# Mutating a nanobody against EthD

The surface of EthD that this nanobody covered was made up of helices, loops and a short stretch of strand, with both hydrophobic and charged side chains. The target, ethyl tert-butyl ether degradation protein EthD, comes from Pseudomonadota. All structures and outcomes here were computed, and no affinity was measured.

Target sequence: MEKIATGATHDDPTVTFYVIYTGGPDARFDRNWYVDHHLPLVMKSWSKYGLESVAALFRSGEQNGTQVICECNFRDMAAVHAAFDSPEAAAVMADVIHFTELMPQRLRVVPI

Starting nanobody: EVQLVESGGGLVQAGGSLRLSCVASGITISDNYMAWYRQPPGNERDWVATIVGDSIKYADSVKGRFTVSRDNAKNTLYLQMNSLEPEDTATYYCWDLKYMIWGQGTLVTVSS

A model of the two together, with the target as the first chain:
Amino acid sequence: MEKIATGATHDDPTVTFYVIYTGGPDARFDRNWYVDHHLPLVMKSWSKYGLESVAALFRSGEQNGTQVICECNFRDMAAVHAAFDSPEAAAVMADVIHFTELMPQRLRVVPI
Amino acid sequence: EVQLVESGGGLVQAGGSLRLSCVASGITISDNYMAWYRQPPGNERDWVATIVGDSIKYADSVKGRFTVSRDNAKNTLYLQMNSLEPEDTATYYCWDLKYMIWGQGTLVTVSS
């Protein structure tokens, strides 16, 4: 089976998760807390397990549906499991109440 | 296999009370970020309440009428619903953030 050429120099499969928050445009999402406190906490908590980057995108406009997307890149799937099962995971999850009541949903993407 | 099972729904007159249960199996739910959502007939799921550790937050529409609690020995999340109104009619779901799973839901019908 041929590998799809991407220009990457690694043979290791990286793993990308999107964490999406869906709801109405008026639902509470404290952007400043998310960017200034939550994402740094996530990086601090999980970089040692193989989390490589996080990036947040906020929807423009006032429609229902996806309001916030976080792109989370992990070194590999073992890193994802280590992070989600880590002792630090409890603090990461507990911080969600500080910025939103929207239900976060994970979407794993895989290259073809 | 991780599973959440909601129960305790039914038909109740306005002003009445119900207690919903969400029993977890395959996981321990202590300290997890868990939430109750509800889906009124023909509508999207709405947030009701969240518990993480000992911290609890409620939607404005249910504040003072609904109470969330967690019994770690029974691995069960509860929603006590008092002073029920016809607008509380919905299928109620519990959610666990760590495993990103729903229960099957339990129907609550409040008649006037």

Residues are numbered sequentially along each chain, not by an antibody scheme. Each variant was made from, and compared with, the best design so far. The starting nanobody could not be placed reliably on the target.

## I56V, W95Y and L97I

Predicted affinity fell with I56V in CDR2 and W95Y and L97I in CDR3. All three were conservative mutations, but neither parent nor variant had a dependable pose, so contacts could not explain the decline. The starting design stayed.

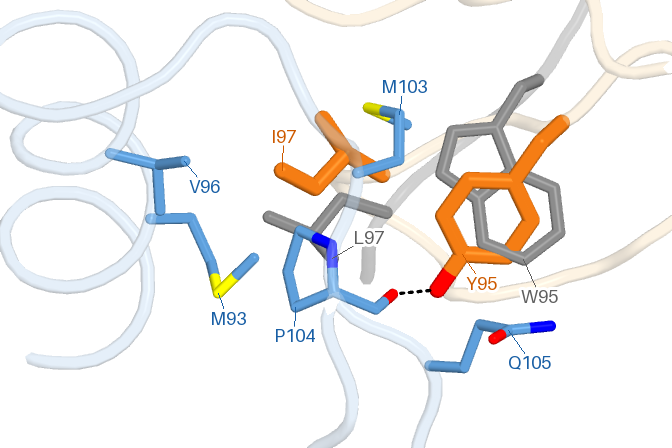
L97I and W95Y with target M93, V96, M103, P104 and Q105; in close-ups, old side chains are gray, new ones orange and target residues blue. Dashes in these pictures mark polar contacts in a single prediction; the text counts only contacts that most of the models share.

## M100Q

The CDR3 mutation M100Q was predicted to boost binding and became the best design so far. The nanobody now had a defined pose, in which Q100 lay against target R106 and hydrogen-bonded to its backbone. A polar side chain probably suited this strand better than methionine did.

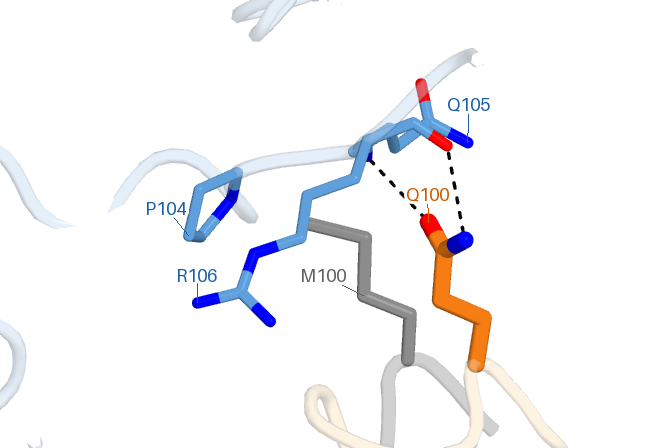
M100Q beside target P104, Q105 and R106.

## S55T and Q100E

Combining S55T in CDR2 with Q100E left predicted affinity about level. T55 rested on target I97, which serine had only grazed, and E100 traded the backbone hydrogen bond for a salt bridge with target R106. Elsewhere some contacts formed and others broke, so gains and losses may have cancelled. Neither mutation was kept.

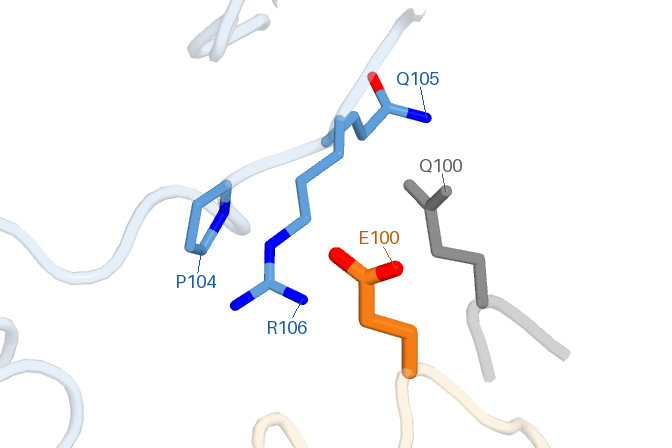
Q100E with target P104, Q105 and R106.

## L97W

With L97W in CDR3, predicted affinity rose sharply. Leucine had touched target M93 and P104. Tryptophan kept both, reached target W46, F84 and R106, and hydrogen-bonded to R106 through its own backbone. Binder W95 also settled against target P104, and binder K98 gained a backbone hydrogen bond to R106. The broad indole ring seemed to fill a largely hydrophobic site that leucine had only partly covered. L97W was carried forward.

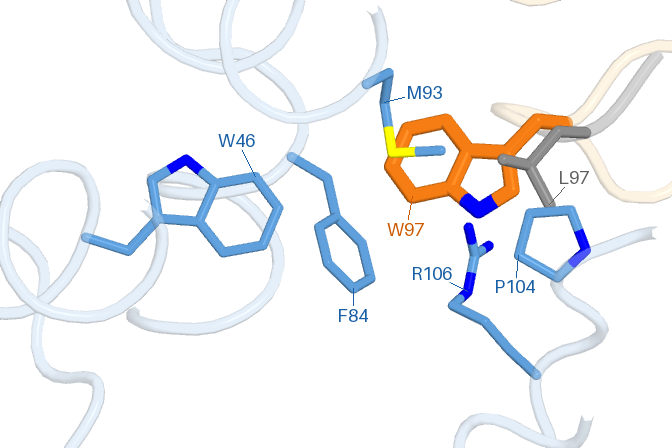
L97W among target W46, F84, M93, P104 and R106.

## Y33G, T50S and S55D

Together, Y33G in CDR1 and T50S and S55D in CDR2 were predicted to diminish binding greatly, and were discarded. No reliable pose remained. Y33 had covered target M93, V96 and P104, while T50 had leaned on target I97. Removing a ring and a methyl group plausibly weakened that packing, though the new charge at 55 could also have contributed.

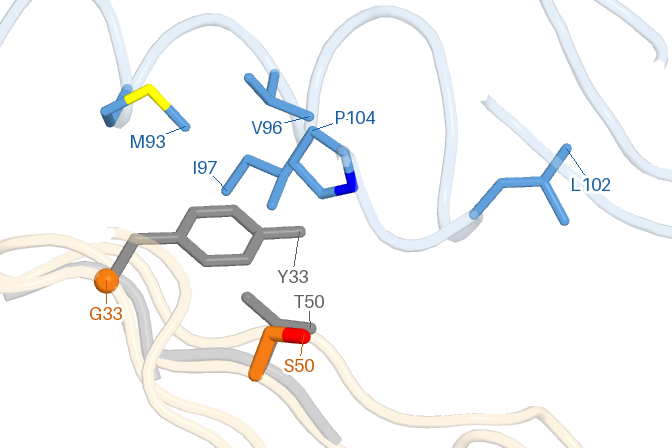
Y33G and T50S laid onto the earlier design's pose, with target M93, V96, I97 and P104.

## K98H

K98H in CDR3 made little difference to predicted affinity and was not adopted. Lysine's salt bridge with target D85 became a hydrogen bond from histidine, and the backbone bond to target R106 survived. A polar partner for D85 apparently served as well as a fully charged one.

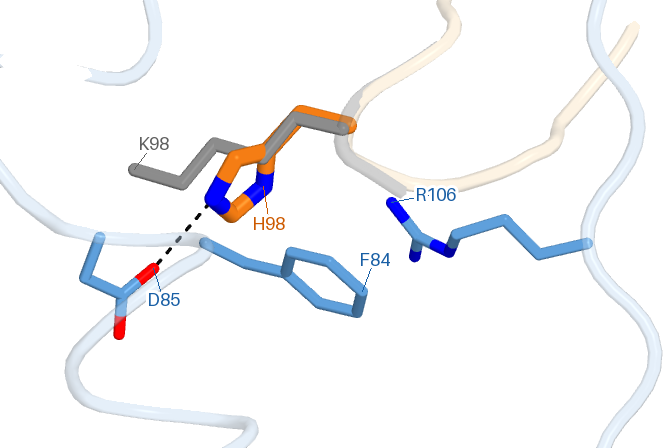
K98H near target F84, D85 and R106.

## N32D and Y33F

A fall in predicted affinity followed the CDR1 mutations N32D and Y33F, so neither was retained. Position 32 had no lasting target contact as either residue. F33 still met target M93 and V96 but lost P104, and binder K57 shifted its packing from target E101 to I97. Tyrosine's hydroxyl may have helped seat the ring, although the pair could not be separated.

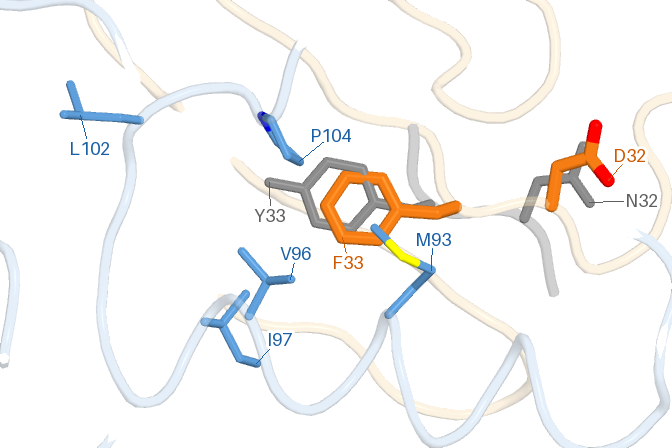
Y33F and N32D with target M93, V96, I97 and P104.

## W97F and Q100E

The pairing of W97F with Q100E was predicted to diminish binding and was dropped. F97 kept target F84, M93, P104 and R106 and added V19 and Q105, but lost W46 and the backbone hydrogen bond to R106. E100 made the same contacts as glutamine. Since Q100E had been tolerated in an earlier pair, the smaller ring was the likelier cause.

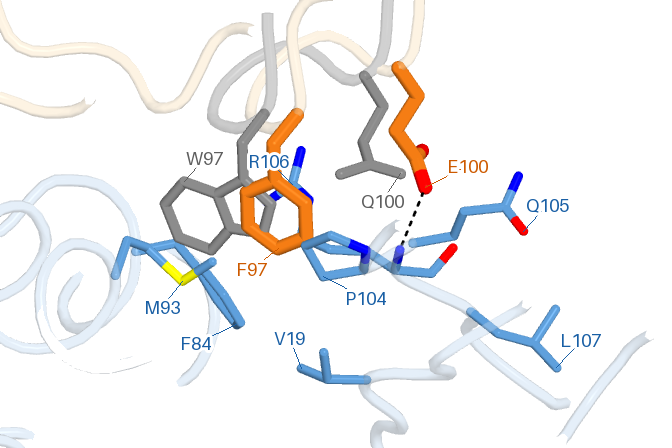
W97F and Q100E with target V19, F84, M93, P104, Q105 and R106.

## N32D, G53L and K98H

Predicted affinity rose when N32D and K98H were joined by G53L in CDR2, and all three entered the best design so far. Where glycine had made no stable contact, L53 lay on target A90 and A94. H98 hydrogen-bonded to target D85 and the backbone of F84 and kept its backbone bond to R106, while D32 stayed off the target. K98H alone had been neutral, so leucine covering the small helical alanines was a plausible source of the gain, but G53L was never tested separately.

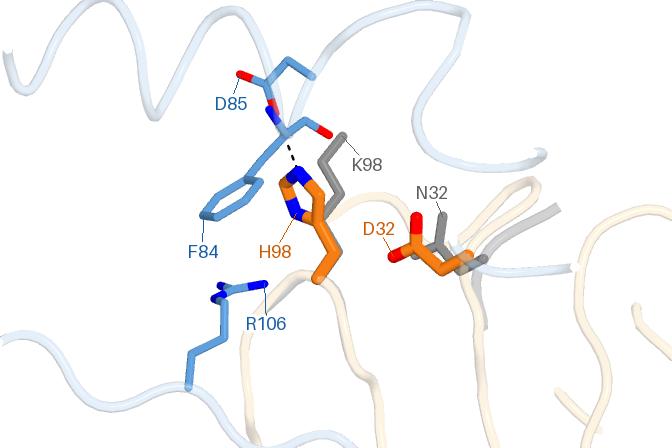
K98H and N32D, with target F84, D85 and R106.

## D54G and S55G

Two CDR2 mutations, D54G and S55G, were predicted to boost binding and were both kept. Their own contacts did not explain this: position 54 remained clear of the target, and 55 still only brushed target I97. Binder V52, however, moved from target M93 to I97. The glycines may have let the loop settle more comfortably against the helix.

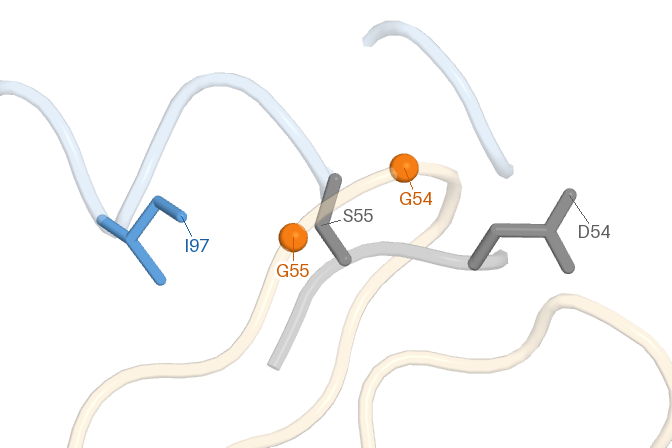
S55G and D54G beside target I97.

## G55I

G55I sent predicted affinity steeply down, and glycine stayed. The light touch on target I97 gave way to a complex with no trustworthy pose. Serine and threonine had been accommodated here earlier, so the larger isoleucine may have crowded the turn or opposed its shape in the glycine-rich loop.

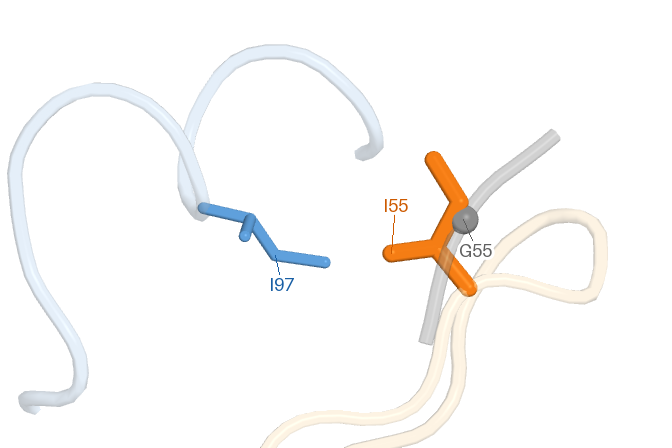
G55I next to target I97.

## L53M

Predicted affinity barely moved with L53M. Leucine had by now rested on target A90 alone, and methionine reached A91 as well. Either hydrophobic side chain seemed adequate for this patch, and leucine was retained.

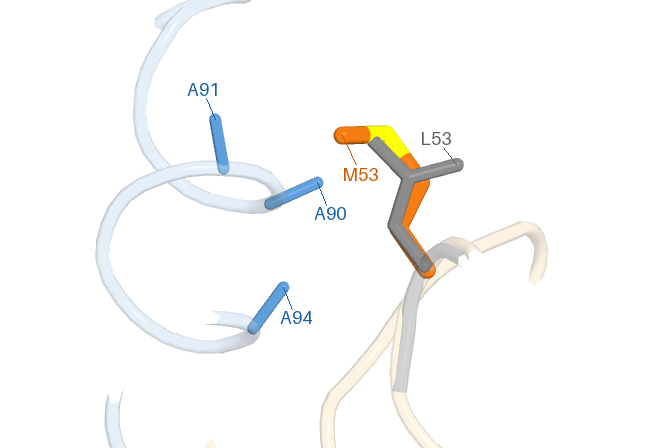
L53M with target A90, A91 and A94.

## K57E

The CDR2 charge reversal K57E was predicted to diminish binding severely and was rejected. Lysine had formed a salt bridge with target E101 despite lying near the like-charged target R28. Glutamate still packed against target I97, but the bridge disappeared, the pose shifted and binder W95 lost target P104. Pairing with E101 apparently mattered more than relieving repulsion from R28.

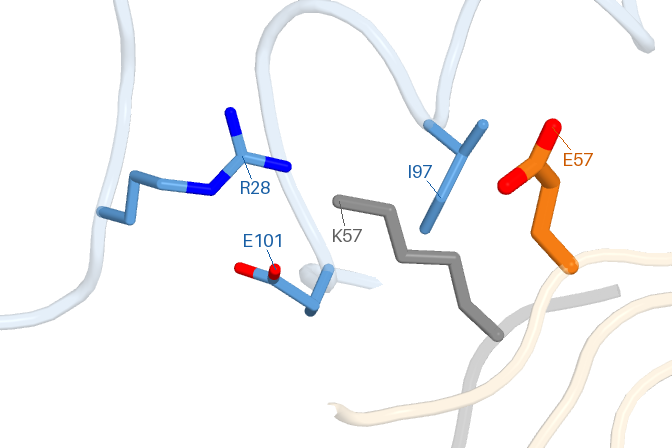
K57E among target R28, I97 and E101.

## Y33W, V52W and W97E

A large drop in predicted affinity came with Y33W, V52W and W97E, none of which was kept. The variant had no credible pose. Y33 and V52 had fitted against the target helix bearing M93, A94, V96 and I97, where tryptophans might have been too bulky. E97 also put a charge where the indole had met target F84, M93 and P104. Any of these could have been responsible.

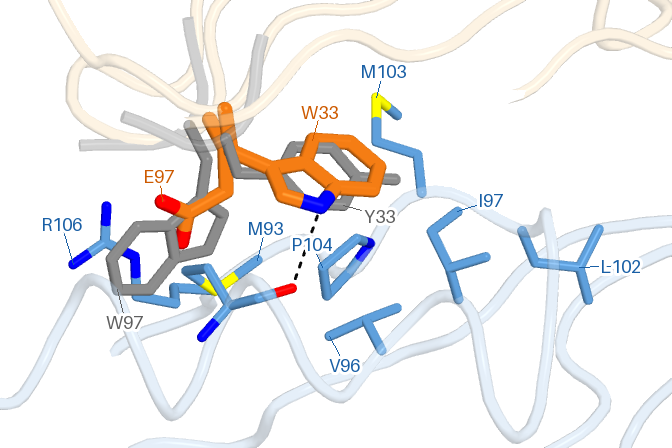
Y33W and W97E with target M93, V96, I97, P104 and R106.

## Y33F, T50S and K57Y

For Y33F, T50S and K57Y, predicted affinity fell a long way, and the best design so far stood. The pose became uncertain. The mutations removed the hydroxyl of Y33, trimmed T50 where it met target I97, and took away the charge that paired with target E101. The charge loss echoed K57E, but the individual effects were unresolved.

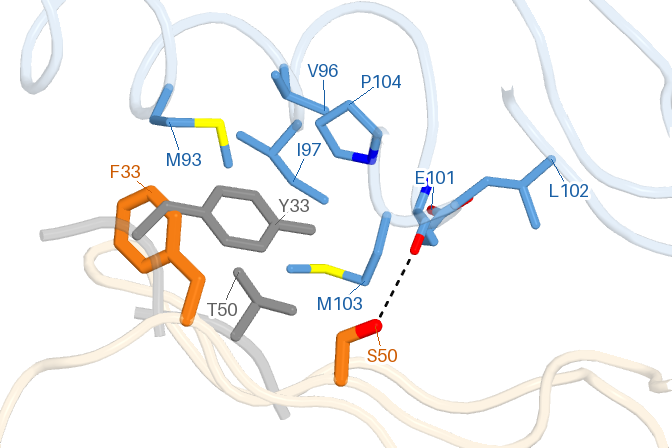
Y33F and T50S with target M93, V96, I97, E101 and P104.

## W97L and Q100W

W97L with Q100W was predicted to diminish binding heavily and was set aside. Again no dependable pose emerged. Leucine undid the earlier enlargement at 97, while tryptophan replaced the glutamine that had hydrogen-bonded to the backbone of target R106. Leucine had supported a pose alongside Q100 before, so the bulky residue at 100 may have added to the damage.

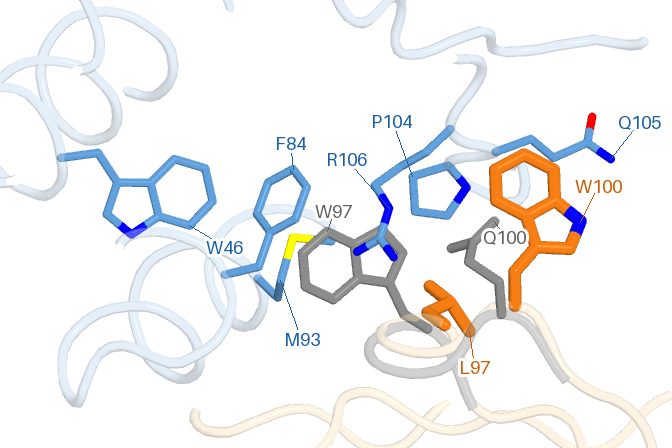
W97L and Q100W laid onto the earlier design's pose, with target W46, F84, M93, P104 and R106.

## What the predictions favored on this target

The overall best design carried N32D, G53L, D54G, S55G, L97W, K98H and Q100Q's glutamine from M100Q. Its interface was modelled with confidence, and its predicted affinity was far above that of the start.

Final nanobody: EVQLVESGGGLVQAGGSLRLSCVASGITISDDYMAWYRQPPGNERDWVATIVLGGIKYADSVKGRFTVSRDNAKNTLYLQMNSLEPEDTATYYCWDWHYQIWGQGTLVTVSS

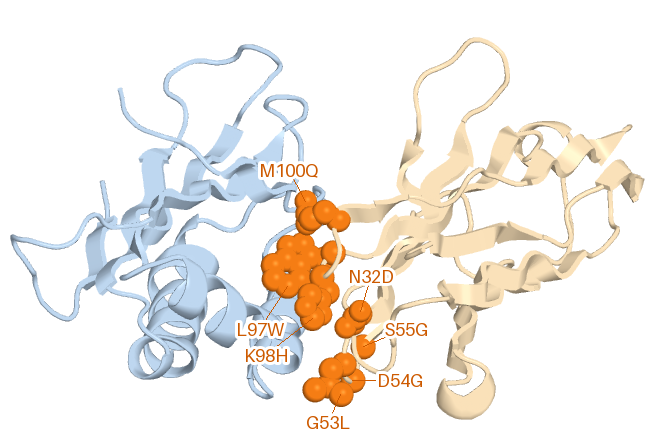
The whole final complex, with the target pale blue, the binder pale orange and side chains that differ from the start as orange spheres.

The predictions favored tryptophan at binder position 97, set against target F84, M93, P104 and R106. Beside it they favored polar residues: glutamine at 100 for the R106 backbone, and histidine or lysine at 98 for target D85. Lysine at 57 supplied the salt bridge to target E101.

Along the target helix, the preferred designs kept Y33 over M93 and V96, T50 and V52 against I97, and leucine or methionine at 53 on A90, with glycines at 54 and 55. Binder Y37, W95 and W102 covered target M103, and binder W47 met target E101, though none was mutated alone.

The clearest things to avoid were a negative charge at 57 and isoleucine at 55. Smaller or charged residues at 97, tryptophan at 52 or 100, serine at 50 and replacements for Y33 also accompanied lower predicted affinity, but as mutations they were tested only in combination.